Substitutions in a nanobody against ribosomal protein bS6

The target was small ribosomal subunit protein bS6 from Chloroflexota: MAYELMYVVRPTVDEQTLASINEKVEKFITSAGGEVVKRDDWGKRRLAYPIAKFTEGFYAVLTFNFSPTAVRDLERALKLTEQVLRFIVVRLEDA

The starting binder was this nanobody, numbered sequentially rather than by an antibody scheme: EVQLVESGGGVVQPGGSLRLSCVASRIRVSRRRMAWYRQTPGNQRDWLATIFASGIIFYADSVKGRFTVSRDNAKNTVYLQMNSLRPEDTALYYCRDETYDYWGQGTLVTVSS

All structures were modeled, and the effects on binding are estimates drawn from those models that have not been tested by experiment.

The first candidate, F58Y in CDR2, was predicted to bind far worse than the starting sequence. Binder F58 had rested against target W42, R45 and Y59, whereas the tyrosine version could not be placed on the target with confidence. The added hydroxyl may have been hard to accommodate among those side chains, but there was no reliable structure to show this. The starting sequence remained the parent sequence.

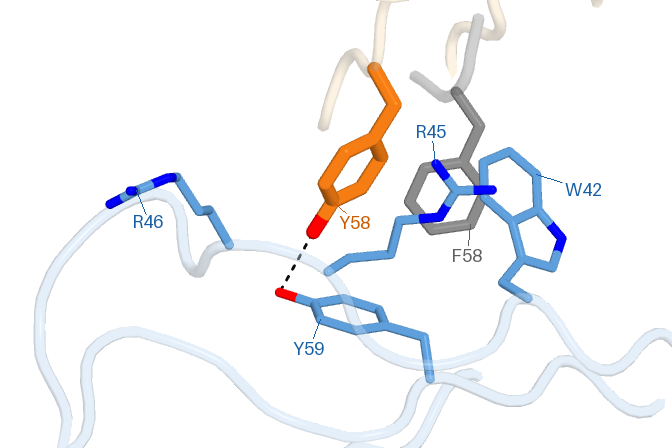
Binder F58Y near target W42, R45, R46 and Y59, with the old side chain in gray, the new one in orange and target residues in blue. The close-ups each come from a single predicted structure, whose polar contacts are dashed; a bond that most other predictions lack is treated as absent in the text.

R31K/F52A, spanning CDR1 and CDR2, underperformed in silico and was dropped. Lysine at binder position 31 lay against target E93 just as arginine had. Binder F52 had covered target E4, W42 and V61, while alanine only grazed E4. Nearby, binder T50, I56 and F58 picked up contacts with target W42, Y59 and V61, respectively. Lost hydrophobic bulk at position 52 was a plausible cause, although the two substitutions were not separated here.

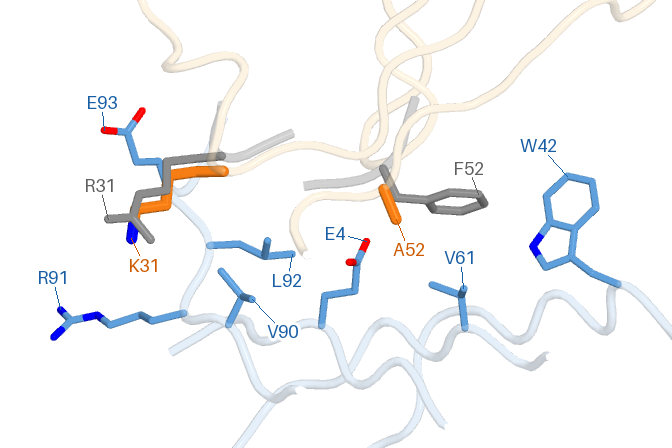
Binder R31K/F52A with nearby target residues, including E4, W42, V61 and E93.

E98I, in CDR3, was predicted to destabilize the complex and was not kept. Binder E98 had made only marginal contact with target K38, and the isoleucine candidate had no dependable binding geometry. A hydrocarbon side chain may have been a poor neighbor for the charged lysine, but so faint an original contact explained little.

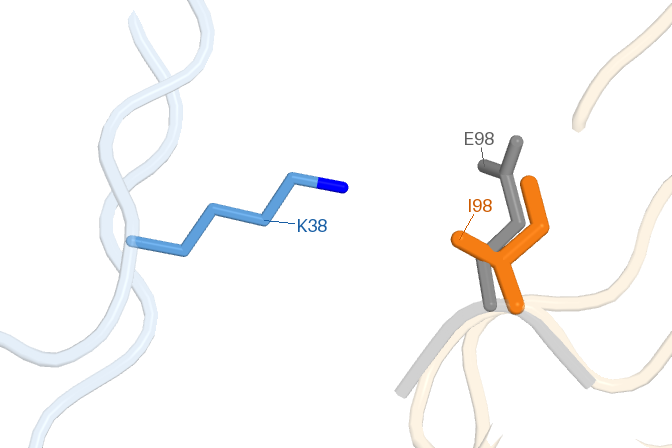
Binder E98I beside target K38.

R28M/F58Y underperformed the parent sequence by a wide margin in silico. Binder R28, in CDR1, had leaned on target E93, and binder F58 on target W42, R45 and Y59. The new model was too uncertain to say what replaced those contacts. Since F58Y alone had already caused a large drop, nothing could be concluded about methionine at position 28, and neither substitution was retained.

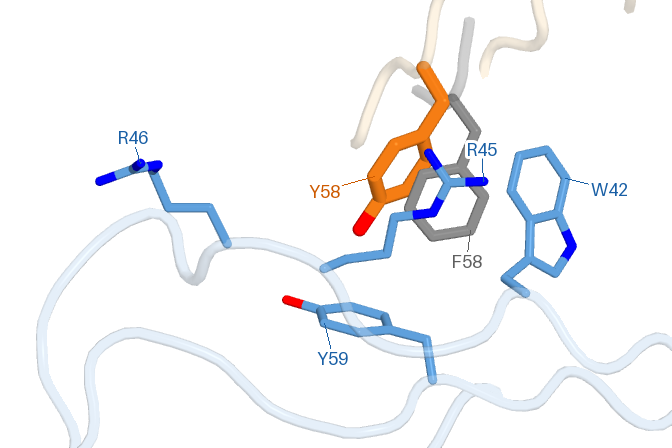
The F58Y substitution of binder R28M/F58Y, with target W42, R45, R46 and Y59.

With E98L, the nanobody was predicted to bind far worse, and the parent sequence again stood. As with isoleucine, replacing the glutamate near target K38 left no trustworthy arrangement of the complex. Two differently branched aliphatic residues had now fared poorly, suggesting that the problem lay in lost polarity more than in a particular shape.

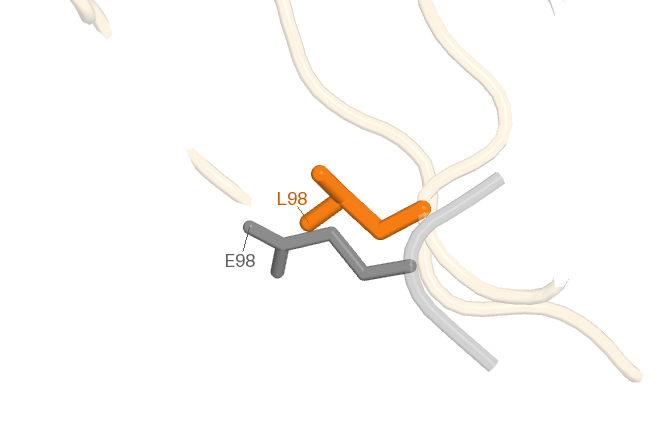
Binder E98L, with no target residue near enough to be drawn.

F58W performed about the same as the parent sequence in silico and was not adopted. Tryptophan preserved the contacts with target W42, R45 and Y59 and also reached M6. Binder A53 settled against target E4, and binder E98 gained a backbone hydrogen bond with target K38, but binder R96 came near that same lysine, where the like charges may have offset any gain. The site evidently had room for a larger ring, so size alone was unlikely to explain the tyrosine result.

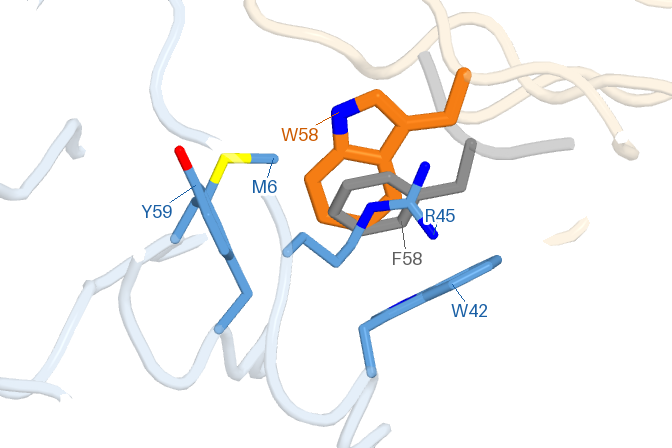
Binder F58W among target M6, W42, R45 and Y59.

R33L/F52W was predicted to destabilize the complex severely and was discarded. Binder R33, in CDR1, had formed salt bridges with target E4 and D40 and a hydrogen bond with T63, despite lying near the positive K38. Binder F52 had sat against target E4, W42 and V61. No reliable placement emerged for the candidate. Leucine could not supply arginine's polar interactions, and tryptophan might have crowded its site, so either or both could have been responsible.

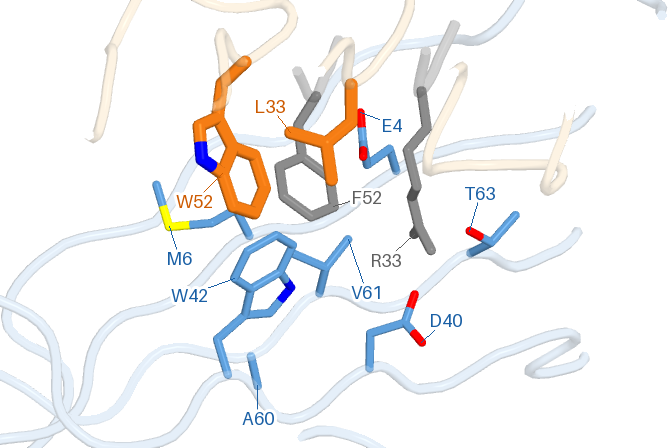
Binder R33L/F52W with target residues including E4, D40, W42, V61 and T63.

I56V, in CDR2, left predicted binding essentially unchanged. Binder I56 had rested on target M6, while the shorter valine only brushed target M6 and Y59. Close packing at this position therefore appeared to contribute little. The parent sequence kept its isoleucine.

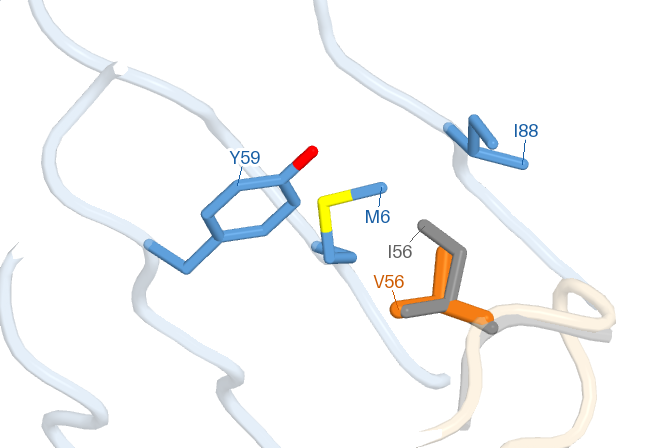
Binder I56V near target M6, Y59 and I88.

R31S/E98Q was predicted to bind better and became the new parent sequence. Binder R31 had simply lain against target E93, whereas serine contacted both L92 and E93 in that target loop and hydrogen-bonded to the E93 backbone. At binder position 98, a marginal contact with target K38 became a backbone hydrogen bond, and the binder's own Y59 gained a backbone hydrogen bond with target R45. The small serine may have let CDR1 approach the loop more closely, while glutamine retained the polarity that isoleucine and leucine lacked. The gain could be credited only to the pair.

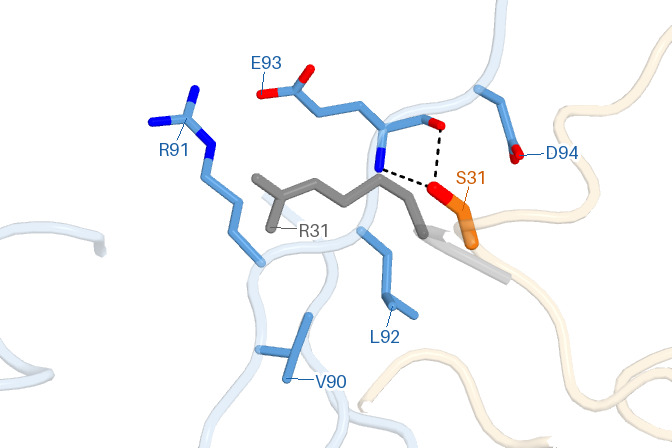
The R31S substitution of binder R31S/E98Q, beside target V90 through D94.

S54V/F58D, both in CDR2, greatly underperformed this parent sequence in silico and was rejected. Binder S54 had touched target I88; valine instead met E4, M6 and V90 and made a backbone hydrogen bond with E4. Aspartate at binder position 58 kept target W42 but lost R45 and Y59. The nanobody also shifted on the target. Binder S31 lost its contact with target L92 and its bond to the E93 backbone, binder R32 traded a salt bridge with target D94 for hydrogen bonds to the E93 and D94 backbone, and binder I56 reached target W42. Replacing an aromatic ring with a small charged group may have prompted the shift, though valine could have contributed.

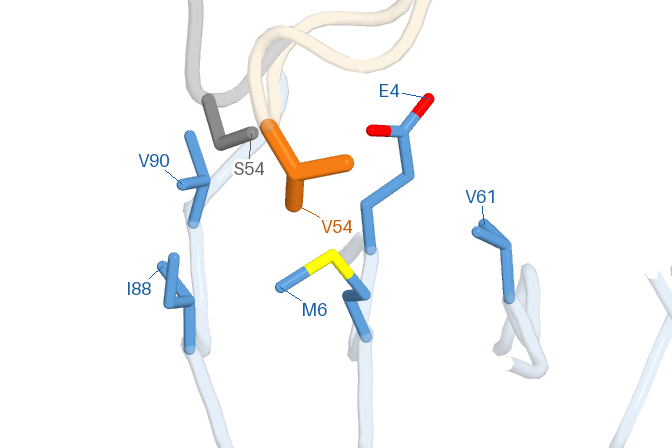
The S54V substitution of binder S54V/F58D, with target E4, M6, V61, I88 and V90.

Y100R, in CDR3, was predicted to bind much worse and was set aside. Neither side chain engaged the target closely: tyrosine skimmed target T63, and arginine skimmed A2. Elsewhere, binder S31 lost its contact with target L92 and its hydrogen bond to the E93 backbone, which bonded to binder R32 instead. Binder A53 also lost its backbone hydrogen bond with target E4. The penalty thus seemed to arise indirectly, through disturbance of the other binding loops.

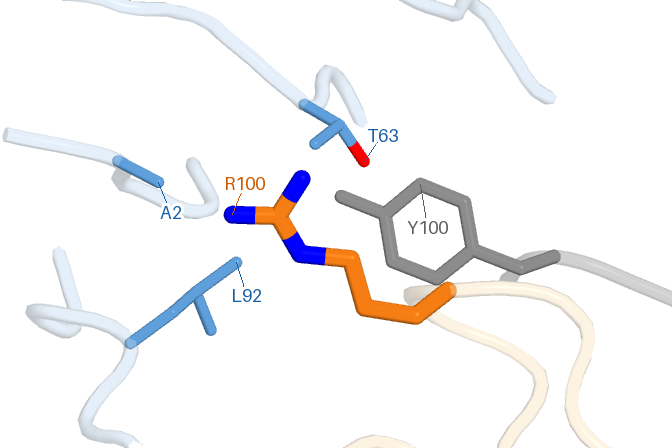
Binder Y100R with target A2, T63 and L92.

F52I was predicted to stabilize the complex and was carried forward alongside R31S/E98Q. In the parent sequence, binder F52 had contacted target E4, M6, W42 and V61, and isoleucine kept all but W42. Binder S54 gained a backbone hydrogen bond with target E4, binder F58 reached target V61, and binder Q98 hydrogen-bonded to target D40, although binder R33 lost its salt bridge with target E4. A compact, branched side chain probably covered the hydrophobic patch on the target's strands while letting its neighbors settle closer.

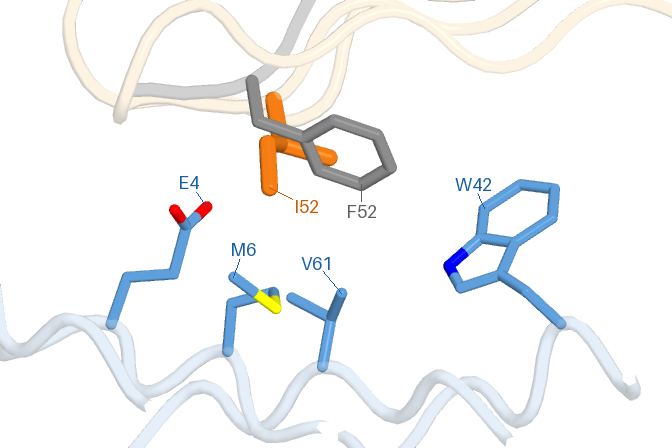
Binder F52I among target E4, M6, W42 and V61.

I52F/A53G underperformed heavily in silico and was not retained. The restored phenylalanine contacted target M6, W42 and V61. Binder A53 had made a backbone hydrogen bond with target E4, but glycine barely reached E4 and V90. Binder S54 also lost its bond with E4, and binder T50 and F58 parted from target W42 and V61, respectively. A recovered salt bridge from binder R33 to target E4 and a contact from binder Y100 to target L92 did not compensate. The reversion undid a favorable step, and the flexibility of glycine may have loosened CDR2 further.

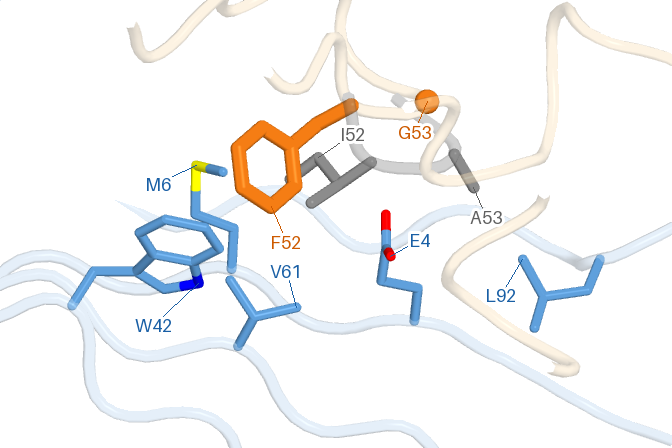
Binder I52F/A53G with target E4, M6, W42, V61 and L92.

T50Y, in CDR2, was predicted to destabilize the complex strongly, so threonine stayed. Binder T50 had rested against target W42. Tyrosine maintained that contact and added hydrogen bonds with target D40 and W42, while binder Q98 lost its own contact with W42. The larger ring may have competed with Q98 for space, but the contacts did not account for so large a drop.

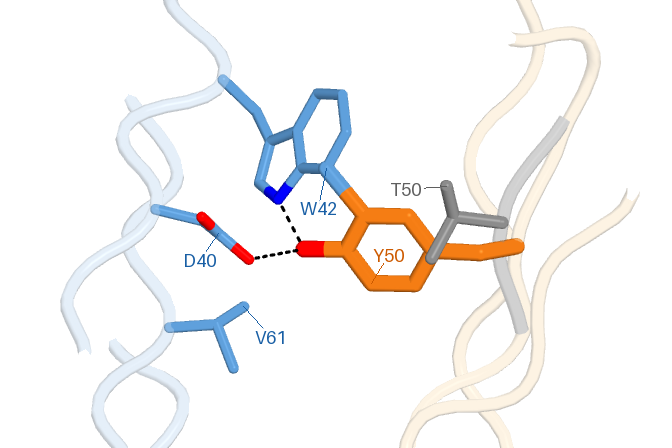
Binder T50Y beside target D40, W42 and V61.

The S54G candidate was predicted to bind worse and was dropped. Glycine preserved the backbone hydrogen bond with target E4, and the visible loss was farther away, in the hydrogen bond between binder Q98 and target D40. A more flexible CDR2 might have altered how the nanobody sat, though the local contacts offered no direct explanation.

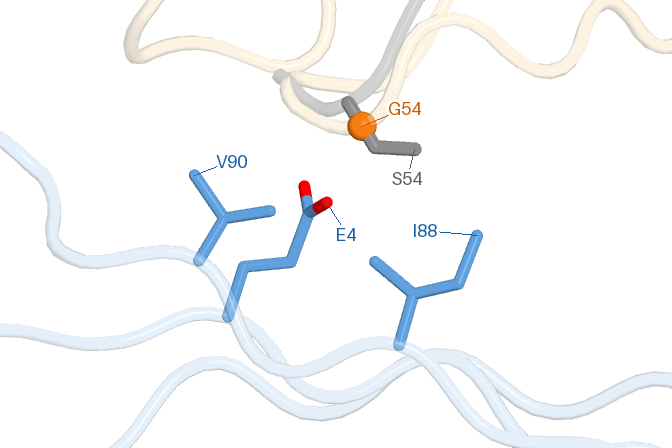
Binder S54G near target E4, I88 and V90.

R28H/S31M, both in CDR1, greatly underperformed in silico and left the parent sequence unchanged. Binder R28 had by now come to lie against target A95, whereas histidine only grazed D94. Methionine at binder position 31 still touched target L92 but had no hydroxyl, and the hydrogen bond to the target E93 backbone disappeared. Both substitutions seemed to loosen the hold on the target's C-terminal loop, and their shares could not be separated.

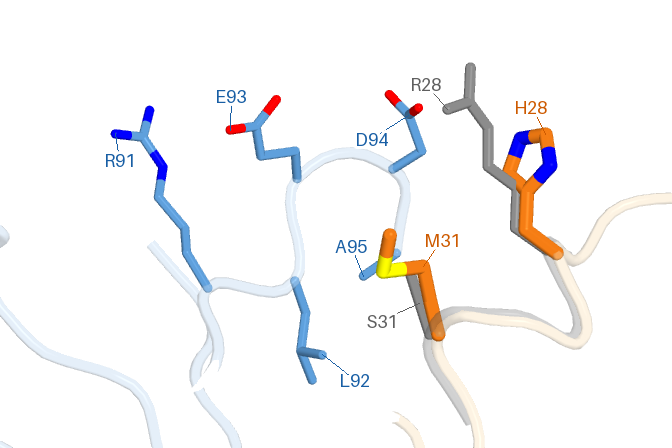
Binder R28H/S31M alongside target R91 through A95.

S31K was predicted to destabilize the complex and was not kept. Like methionine, lysine retained the contact with target L92 and lost the hydrogen bond to the E93 backbone. Binder R28 also came away from target A95. This single substitution supported the inference that a short hydrogen-bonding side chain suited position 31 better than a long positive one, even beside an acidic stretch of the target.

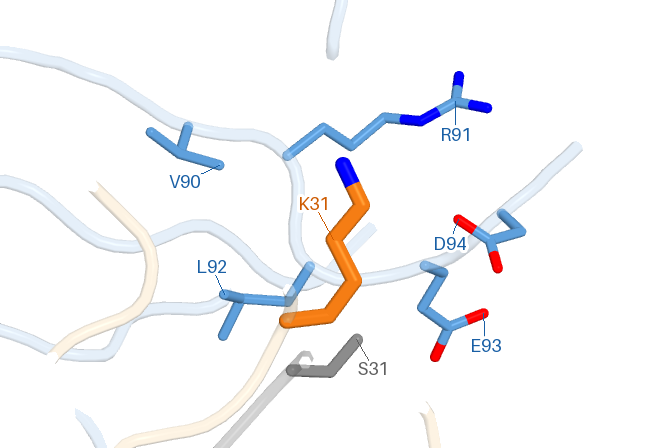
Binder S31K alongside target V90 through D94.

I27K, in CDR1, outperformed the parent sequence in silico and was adopted. Isoleucine had made slight contact with target A95, and lysine lightly touched both D94 and A95, while binder R28 lost its contact with A95. A positive charge near the target's acidic C-terminus may have been favorable, as may the removal of a hydrophobic group from the rim of the interface. Such sparse contacts did not establish the cause.

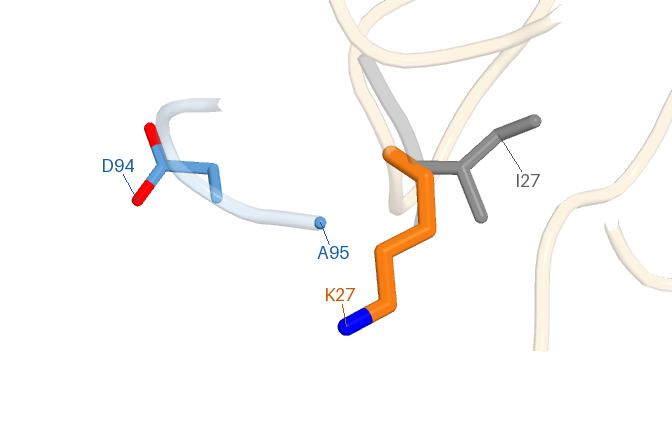
Binder I27K near target D94 and A95.

The best design overall carried I27K/R31S/F52I/E98Q, had a confidently modeled interface and was predicted to bind far better than the starting nanobody. Its sequence was: EVQLVESGGGVVQPGGSLRLSCVASRKRVSSRRMAWYRQTPGNQRDWLATIIASGIIFYADSVKGRFTVSRDNAKNTVYLQMNSLRPEDTALYYCRDQTYDYWGQGTLVTVSS

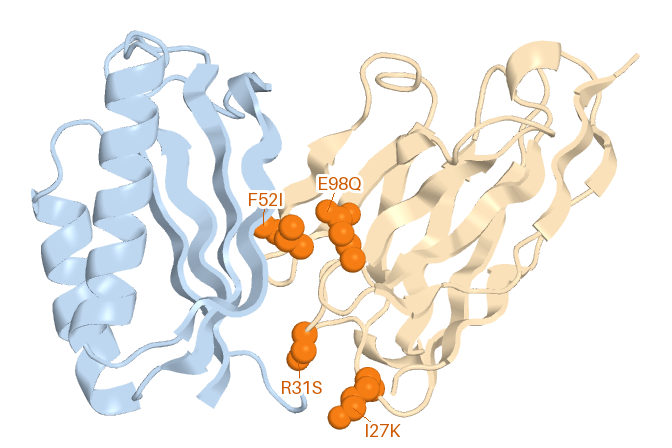
The final complex, with the target in pale blue, the binder in pale orange and the I27K/R31S/F52I/E98Q side chains as orange spheres.

Taken together, the predictions favored a binder that covered the target's strands around M6, W42, Y59 and V61 with well-fitted, largely hydrophobic side chains, supplied by binder W47, T50, I52, I56 and F58. Isoleucine was preferred to phenylalanine at position 52, position 58 accepted phenylalanine or tryptophan, and position 56 accepted isoleucine or valine. Polar contacts surrounded this patch. Binder A53 and S54 made backbone hydrogen bonds with target E4, as binder Y59 did with target R45. Binder R33 formed a salt bridge with target D40 and hydrogen bonds to T63 and the backbone of K38 and V61, and the polar binder Q98 engaged target K38 and D40. Beside the target's C-terminal loop, the models favored serine at binder position 31 and lysine at 27.

The predictions argued against tyrosine at binder positions 50 and 58, aliphatic residues at 98, lysine at 31, glycine at 54 and arginine at 100. Methionine at 31, leucine at 33, alanine or tryptophan at 52, glycine at 53, valine at 54, aspartate at 58 and replacements of R28 were disfavored only within pairs, so the evidence against each was weaker. Added bulk or extra hydrogen bonds did not by themselves improve predicted binding, which appeared to depend more on each side chain leaving its neighbors well seated on the target.